# Shaping an antibody interface with 8-oxo-dGTP diphosphatase

The target is 8-oxo-dGTP diphosphatase from Streptomyces.

Target sequence: MPKPGSKHVAPSTASVMRTGRNRLAAAVVLHEGRVLLVRRSYRERFLPGVWGVPSGKLEPGELPEDAVLRELKEETGLSGEIIGTGGERTFISQWNGVTVENRQRNFLIRPLSLAVALPEPDQEYRWVPVEELDGFGLDDHNLGTIRQSLPHRTAGPRA

Starting antibody Fv, numbered sequentially along each chain: VH: EVKLEESGGGLVQPGRSMKLSCVASGFDLSDYFMNWVRQSPEKGLEWIAQIPGSSKDDETYYSDSVKGRFTISRDDSKSSVYLQMKNLRSEDMGIYYCTWLQGDPDNWGQGTSVTVSS VL: DVVMTQTPLSLPVSLGDQASISCRSSQSLVLMYGYNGLHWYLQKPGQSPKLLIHRASNRASGVPDRFSGSGSGTDFTLKISRVEAEDLGVYFCSQDVNVSPTFGGGTKLELK

This is the structural model for those sequences.
């Protein structure tokens, strides 16, 4: 007979609580007032067709600065130069019964070339003017990532 | 042009076995996560099993209600996905759909009916 | 298992009415990068389900703009601004935040 102080926890796959942690890096690539957005392939298991900035997980022992440039190259074929930081965003998500804490480092990047090459044939990319981002249909996470990383000189006095 | 067609349903006695087939046309099945979803008046839509695309580094998965009794498989050379159902129960009765659920567009077959009756 | 609860179970309407359908999940549906793994399907009479809204608020290709989805986390809503005859059928919400998707019990949109 279980007692409060010696709780008998019956194992159950339905009630098992798991936690995890991701370290991410995101590339806000800025060229002539435009931000690079990429659409995920429709053949992905989750988040098919989602637009966003290039981003990905850090590899073990990898510095965030190295991770963001590697992810940019892998996802877009572009090389870039980090010219600023967009700080960090933290968010909680669920995946496969695991509650995940995601910590994303954000970087403002100047592209060293404009020859975008996407790894999947059904992917798209766009250079979107900063002033059109609100109308593009991005989620709040990607919008926040971009806004934290953009130079503030364009905000004007009313900000 | 893109099409999924299920077959193999019918009447079966409890405890017996049945194998469902899903044939794809108009696209390359090997890249898709394919699912079986069943529909009954009592339980509505119920996901049953998923098999990853052949090129994906991932595993097959089953709902708890069928784990150990059902097996999902694929044969890309025949553009087909299968559901082997063993030890059928009355709660397994329903229309079984083959689908990739998450694409845009998504794709579902017309369904194949499974009746479990003594 | 993530339990998906839809209300109402039946929604009688007249053509031209506004309709609203609720879906609540037993746990947060927030995926990687903050997206919601919540989707809406319509099953018309005698047909298979068809994707209507993905990731809570994004209309699937070919879906009219009278359909809109909203919500985040555990509470989601599908709205139809002006119901047409082709909109009648059963609406299902679903989650894909794990490898075991689950569906709501359905909401039947039907004429009064």
């Amino acid at each position: 007979m279980p007692k409060p102080g010696s709780k008998h926890v019956a194992p159950s796959t339905a009630s098992v609580m798991r936690t995890g942690r991701n370290r991410l890096a995101a590339a806000v690539v800025l060229h002539e007032g435009r931000v690079l957005l990429v659409r995920r392939s429709y053949r992905e298991r989750f988040l098919p067709g989602v637009w966003g900035v290039p981003s990905g997980k850090l590899e073990p022992g990898e510095l965030p600065e190295d991770a963001v440039l590697r992810e940019l190259k892998e996802e877009t074929g572009l090389s870039g130069e980090i010219i600023g930081t967009g700080g960090e965003r933290t968010f909680i998500s669920q995946w496969n019964g695991v509650t995940v804490e995601n910590r994303q480092r954000n970087f403002l990047i100047r592209p060293l070339s404009l020859a975008v090459a996407l790894p999947e044939p059904d992917q798209e990319y766009r250079w979107v003017p900063v002033e059109e981002l609100d109308g593009f249909g991005l989620d709040d996470h990607n919008l926040g990532t971009i806004r934290q990383s953009l130079p503030h000189r364009t905000a004007g006095p009313r900000a | 042009e893109v099409k999924l067609e299920e077959s193999g349903g019918g009447l079966v006695q409890p405890g017996r076995s049945m194998k469902l087939s899903c044939v794809a046309s108009g696209f390359d099945l090997s890249d898709y996560f394919m699912n079986w979803v069943r529909q009954s008046p009592e339980k509505g839509l119920e996901w049953i099993a998923q098999i990853p695309g052949s090129s994906k580094d991932d595993e097959t998965y089953y709902s708890d209600s069928v784990k150990g009794r059902f097996t999902i498989s694929r044969d890309d050379s025949k553009s087909s996905v299968y559901l082997q159902m063993k030890n059928l129960r009355s709660e397994d009765m329903g229309i079984y759909y083959c689908t990739w659920l998450q694409g845009d567009p998504d794709n579902w077959g017309q369904g194949t009916s499974v009746t479990v009756s003594s | 298992d993530v339990v998906m609860t839809q209300t109402p179970l039946s929604l009688p309407v007249s053509l031209g009415d506004q309709a609203s359908i609720s879906c609540r999940s037993s746990q947060s549906l927030v995926l990687m990068y903050g997206y919601n793994g919540l989707h809406w399907y319509l099953q018309k009479p005698g047909q298979s389900p068809k994707l209507l809204i993905h990731r809570a608020s994004n209309r699937a290709s070919g879906v009219p703009d009278r359909f809109s989805g909203s919500g985040s986390g555990t509470d989601f809503t599908l709205k139809i601004s002006r119901v047409e005859a082709e909109d009648l059928g059963v609406y299902f919400c679903s989650q894909d935040v794990n490898v075991s998707p689950t569906f709501g019990g359905g909401t039947k949109l039907e004429l009064k």

Every structure and outcome here is computed, and none is confirmed by experiment.

## The binding loops of both chains

Could heavy-chain Pro52→His, in CDR-H2, weaken the interaction with the target?

Prediction: Yes, it likely weakens it. Neither the starting design nor the mutant can be placed reliably on the target, so contacts offer no explanation. Losing proline's rigid ring may loosen the loop. The starting sequence remains the working design.

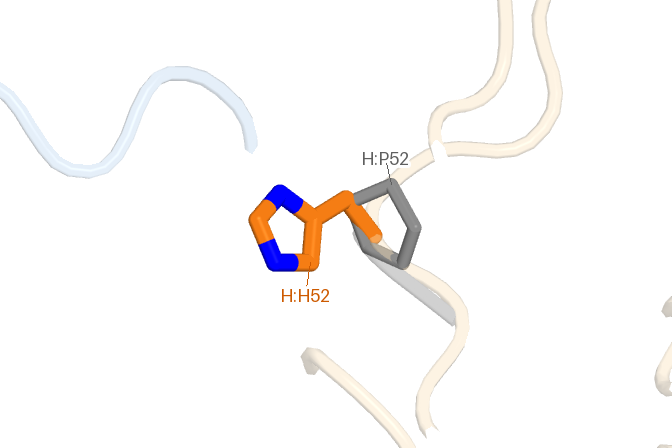
Heavy-chain Pro52→His, with the old binder overlaid on the new pose, the old side chain gray and the new one orange; target residues, blue in close-ups, are too distant to appear. In every panel, a dashed line is a polar contact in that particular model; the text follows the consensus of the predictions, so the two can differ.

Relative to the working design, does combining heavy-chain Phe33→Tyr and Lys56→Ser with light-chain Tyr33→Leu give a tighter or a looser binder?

Prediction: Looser. The mutant adds a hydroxyl to CDR-H1, removes a charge from CDR-H2 and takes an aromatic ring out of CDR-L1. Its placement is still uncertain, and no single mutation can be blamed. All three are dropped.

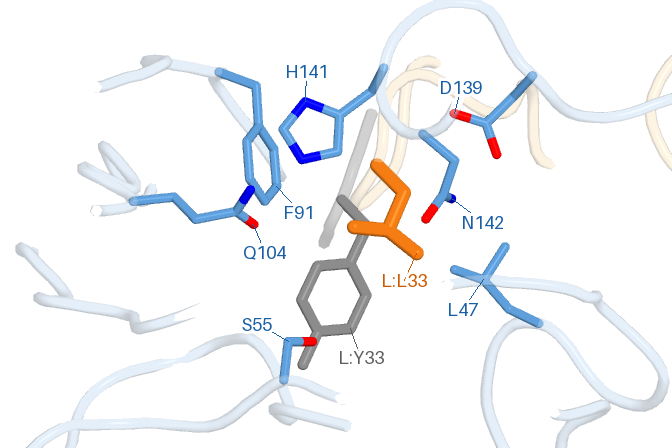
Light-chain Tyr33→Leu, with target residues including Leu47, Phe91, Asp139 and His141.

Do light-chain Val30→Leu, Tyr35→Phe and Val97→Leu undermine the working design?

Prediction: Yes, together they undermine it. Two valines, in CDR-L1 and CDR-L3, each grow by a carbon, and a CDR-L1 ring loses its hydroxyl. There is still no dependable binding geometry to interpret, and the set is discarded.

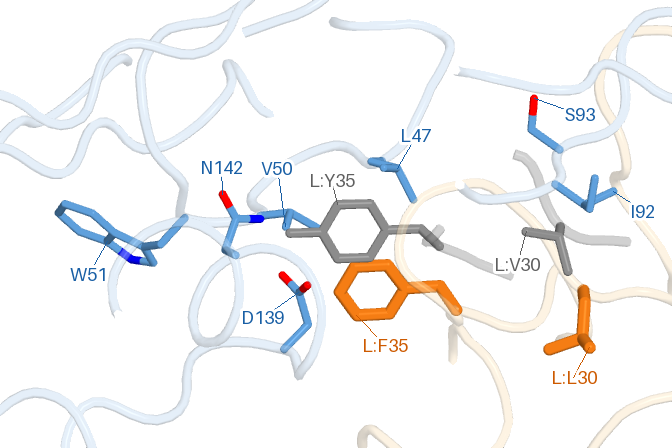
Light-chain Tyr35→Phe and Val30→Leu, with target residues including Leu47, Val50, Ile92 and Asp139.

Does light-chain Asn98→Gln, in CDR-L3, leave the target bound more firmly?

Prediction: Yes, far more firmly. The antibody now settles into a well-defined position, with light-chain Gln98 resting against target Asn96. Glutamine offers the same amide on a side chain one carbon longer, and that reach may let it meet this target loop. The mutation joins the working design.

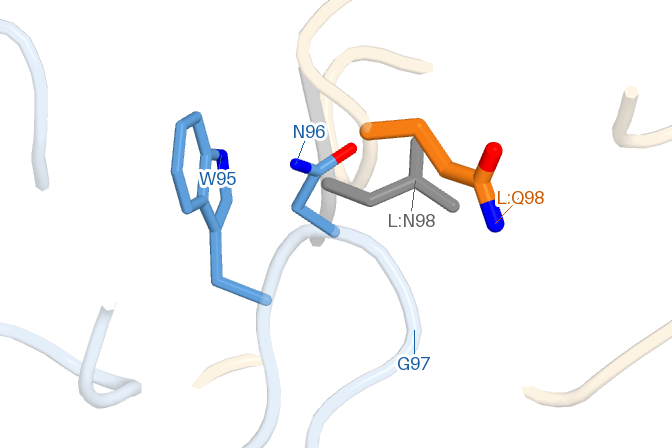
Light-chain Asn98→Gln, with target Trp95, Asn96 and Gly97.

## CDR-L1 and its partner loops

Could heavy-chain Lys56→Arg, together with light-chain Tyr33→Arg and Tyr35→Phe, weaken the interaction?

Prediction: Yes, it likely does. Heavy-chain Lys56 forms a salt bridge with target Glu120, whereas arginine finds no stable partner. Light-chain Arg33 gains a salt bridge with target Asp139 and still meets Phe91 and His141, but loses tyrosine's contact with Leu47. Light-chain Phe35 preserves the packing against target Leu47, Val50 and Asp139. The new charge pair apparently fails to repay the losses, and none of the three is kept.

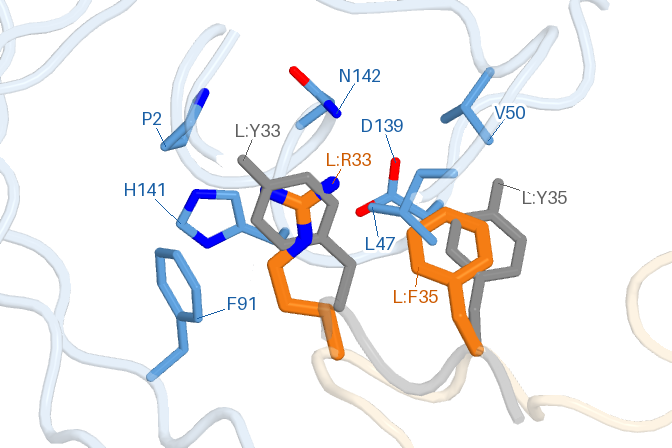
Light-chain Tyr33→Arg and Tyr35→Phe, with target residues including Leu47, Val50, Phe91 and Asp139.

Is a mutant carrying only light-chain Val30→Leu a tighter or a looser binder than the working design?

Prediction: Much looser. The valine's backbone hydrogen-bonds to target Gln94, and with leucine the complex loses its defined arrangement. Valine branches at the β-carbon, right beside the backbone, which may hold CDR-L1 in a suitable shape; leucine branches farther out. Valine stays.

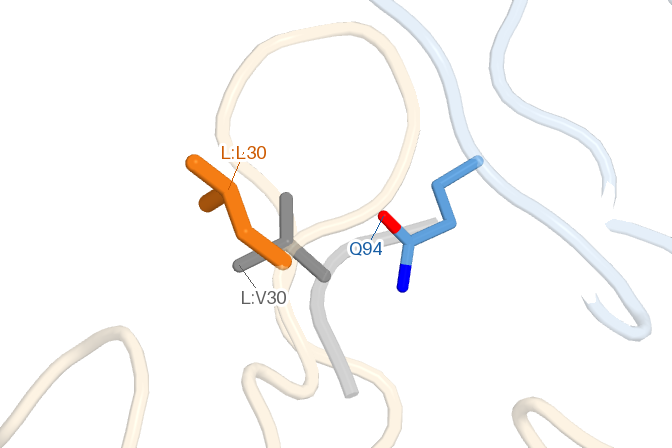
Light-chain Val30→Leu, with target Gln94.

Does light-chain Tyr33→Trp undermine what the working design already does well?

Prediction: No, it builds on it. Tryptophan keeps the contacts with target Phe91, Asp139 and His141, and its broader ring system plausibly covers this partly aromatic patch better. The gain comes even though its contact with target Leu47 drops out, as does the salt bridge from heavy-chain Lys56 to target Glu120. Tryptophan is carried forward.

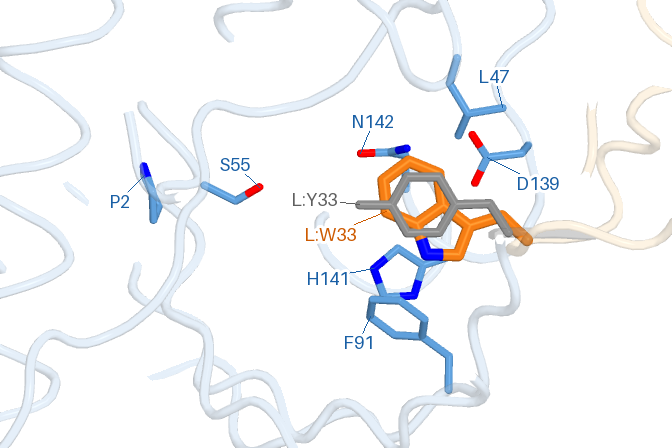
Light-chain Tyr33→Trp, with target residues including Leu47, Phe91, Asp139 and His141.

Do light-chain Val30→Ile, Val97→Leu and Val99→Ala leave the target held more firmly than the working design does?

Prediction: Yes, more firmly. All three retain their backbone hydrogen bonds, light-chain Ile30 to target Gln94 and the other two to target Asn96. Light-chain Leu97 adds packing against target Gln94, while light-chain Ala99 still lies against target Trp95 but no longer packs against Asn96.

Elsewhere, light-chain Leu31 gains contacts with target Leu47 and Trp95, and heavy-chain Asp31 comes near the similarly charged target Glu120. The added packing may outweigh that repulsion, though no one mutation can take the credit. All three enter the working design.

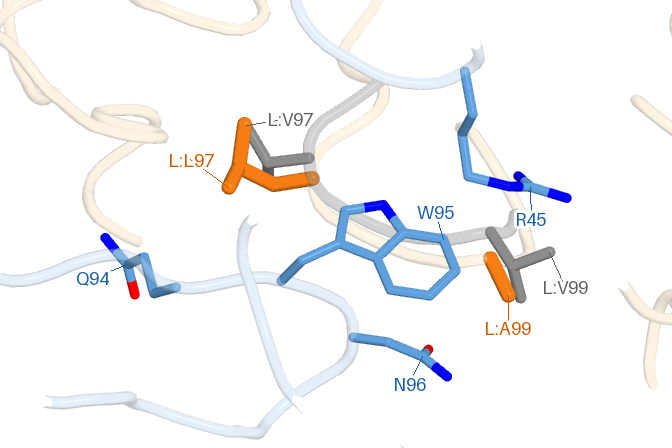
Light-chain Val99→Ala and Val97→Leu, with target Arg45, Gln94, Trp95 and Asn96.

Could light-chain Ser28→Gln weaken the interaction with the target?

Prediction: Yes, it likely weakens it greatly. This CDR-L1 serine only grazes target Gln94, yet the mutant has no reliable placement. So slight a contact does not explain the loss, although a longer side chain might crowd or reshape the loop. Serine is retained.

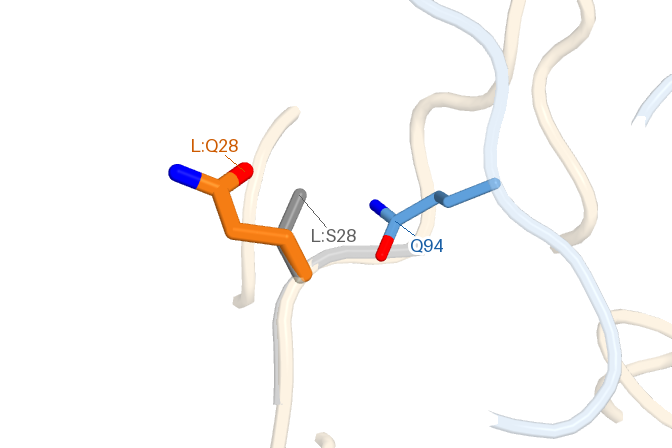
Light-chain Ser28→Gln, with the mutant overlaid on the earlier design's pose beside target Gln94.

Compared with the working design, does light-chain Ile30→Gln make binding tighter or looser?

Prediction: Much looser. Isoleucine supports the backbone hydrogen bond to target Gln94, while glutamine leaves the whole docking uncertain. Like leucine, glutamine lacks the β-branch that valine and isoleucine share, which strengthens the inference that this position shapes the loop. Isoleucine stays.

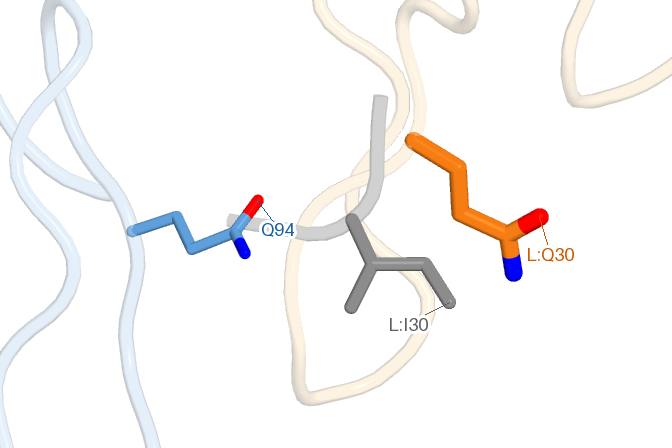
Light-chain Ile30→Gln, with target Gln94.

Does heavy-chain Asp104→Trp, combined with light-chain Trp33→Val and Tyr35→Trp, undercut the working design's hold on the target?

Prediction: Yes, severely. Beforehand, heavy-chain Asp104 in CDR-H3 rests against target Tyr42, and light-chain Trp33 spans target Pro2, Leu47, Phe91, Asp139 and His141. Light-chain Tyr35 by now adds a hydrogen bond with target Asp139 to its packing. The mutant finds no clear binding position. Valine probably covers too little surface, and either new tryptophan may be too bulky, but these effects cannot be separated. The set is rejected.

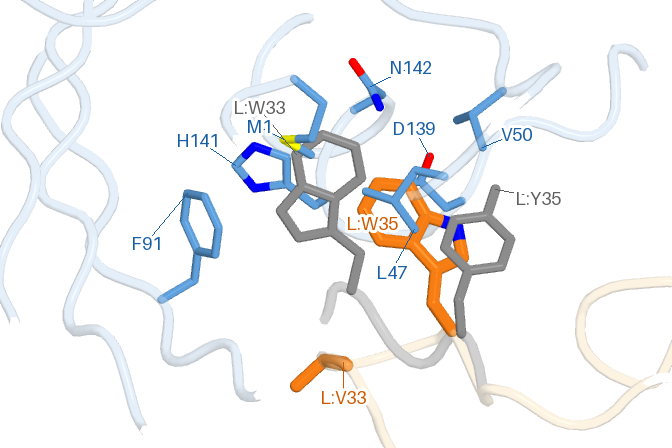
Light-chain Tyr35→Trp and Trp33→Val, with target residues including Leu47, Val50, Phe91 and Asp139.

## Around the heavy-chain loops and CDR-L3

Would heavy-chain Gly103→Lys, in CDR-H3, leave the target bound more firmly?

Prediction: No, far less firmly. Lysine packs against target Tyr42, which glycine only brushes, and heavy-chain Asp31 no longer sits close to target Glu120. However, light-chain Leu31 loses its contact with target Trp95. Fitting a long side chain here may shift the antibody, so that a local gain costs packing elsewhere. Glycine is kept.

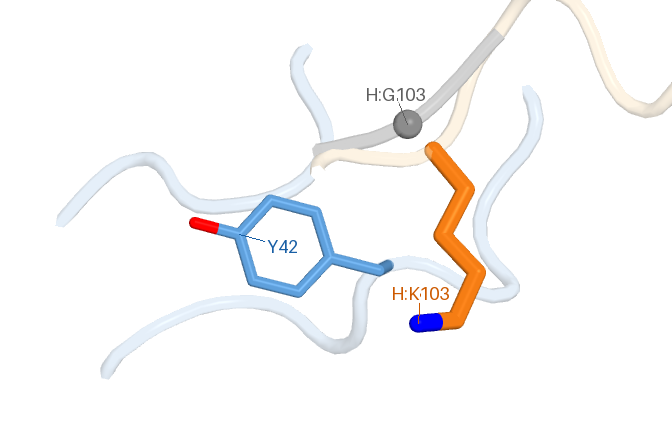
Heavy-chain Gly103→Lys, with target Tyr42.

Could heavy-chain Phe33→Tyr, with light-chain Tyr35→Phe and Ala99→Gly, weaken the interaction?

Prediction: Yes, likely by a wide margin. Either ring at heavy-chain position 33 lies against target Arg45. Light-chain Phe35 keeps its packing but lacks the hydroxyl that bonds to target Asp139. Light-chain Gly99 gives up alanine's packing against target Trp95 and its backbone bond to Asn96, merely skimming Arg45 and Asn96.

Target Trp95 also loses its contact with light-chain Leu31 and its hydrogen bond with the backbone of light-chain Asp96. These losses probably add up, and none of the mutations is adopted.

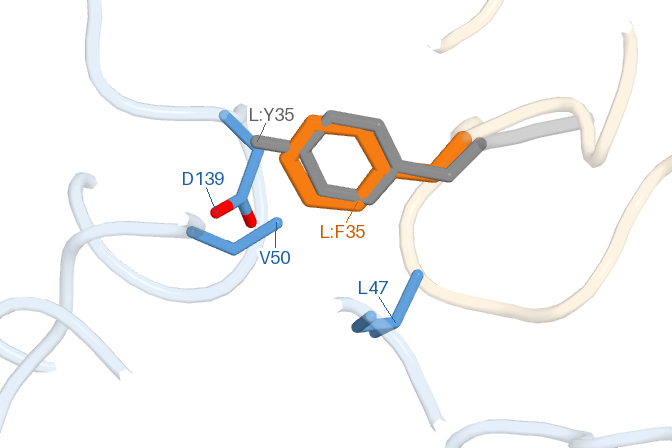
Light-chain Tyr35→Phe, with target Leu47, Val50 and Asp139.

Is the heavy-chain Asp58→Ser mutant a tighter or a looser binder than the working design?

Prediction: Looser. This CDR-H2 aspartate forms a salt bridge with target Arg45, whereas neutral serine makes no lasting contact. Losing the charge pair is the likely cost, even though heavy-chain Asp31 is no longer close to the negative target Glu120. Aspartate stays.

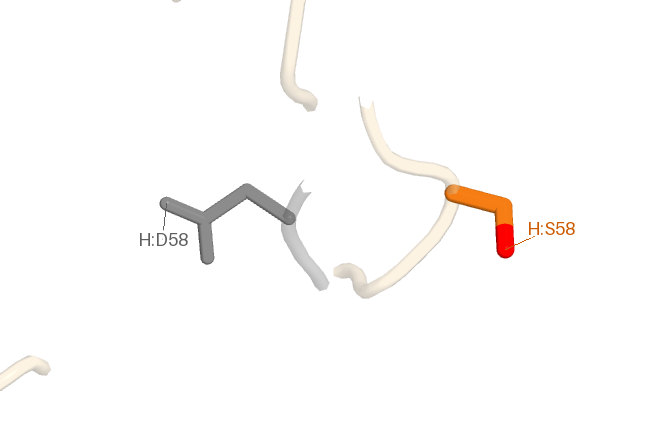
Heavy-chain Asp58→Ser, with the old binder overlaid on the new pose and no target residue near enough to show.

Does light-chain Leu97→Ile undermine what the working design does well?

Prediction: Yes, it undermines it badly. Leucine lies against target Gln94 and shares a backbone-to-backbone hydrogen bond with target Asn96; with its isomer, the antibody cannot be positioned dependably. Branching at the β-carbon cannot be the whole reason, since valine also supports that bond. Perhaps the branch and the extra carbon together fit poorly. Leucine is retained.

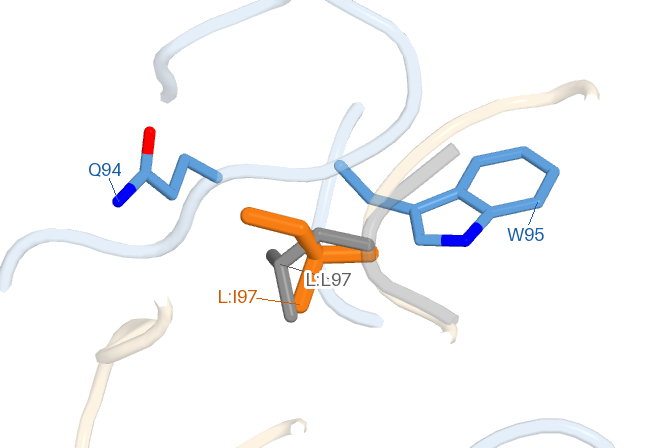
Light-chain Leu97→Ile, with the mutant overlaid on the earlier design's pose beside target Gln94 and Trp95.

## The interface as a whole

The best design carries light-chain Val30→Ile, Tyr33→Trp, Val97→Leu, Asn98→Gln and Val99→Ala, with the heavy chain unchanged. It is predicted to bind far better than the starting antibody, through a well-defined interface.

Final sequence: VH: EVKLEESGGGLVQPGRSMKLSCVASGFDLSDYFMNWVRQSPEKGLEWIAQIPGSSKDDETYYSDSVKGRFTISRDDSKSSVYLQMKNLRSEDMGIYYCTWLQGDPDNWGQGTSVTVSS VL: DVVMTQTPLSLPVSLGDQASISCRSSQSLILMWGYNGLHWYLQKPGQSPKLLIHRASNRASGVPDRFSGSGSGTDFTLKISRVEAEDLGVYFCSQDLQASPTFGGGTKLELK

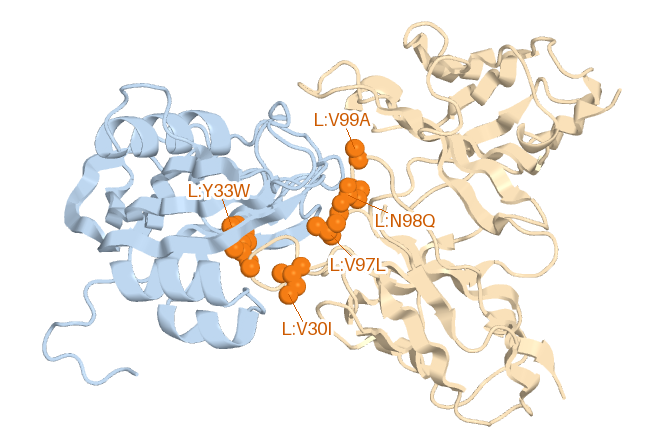
The whole final complex, with the target pale blue, the binder pale orange and side chains that differ from the start as orange spheres.

The predictions favor a light chain that grips target Gln94, Trp95 and Asn96 through backbone hydrogen bonds and closely fitted side chains. That means β-branched valine or isoleucine at light-chain position 30, glutamine at 98, and leucine at 97 with alanine at 99, the last two having improved the design only as part of a group. They also favor light-chain aromatics: Trp33 across target Phe91 and His141, and Tyr35 against target Leu47, Val50 and Asp139, although that tyrosine is never changed alone.

On the heavy chain, the predictions favor a negative charge at position 58 to meet target Arg45, and glycine at 103. Heavy-chain Lys56 also pairs with target Glu120 again in the final model.

The changes they argue against are leucine or glutamine at light-chain position 30, glutamine at 28 and isoleucine at 97, along with serine at heavy-chain position 58 and lysine at 103. Near target Gln94 to Asn96, predicted binding depends on exact side-chain shape, down to the placement of a single carbon.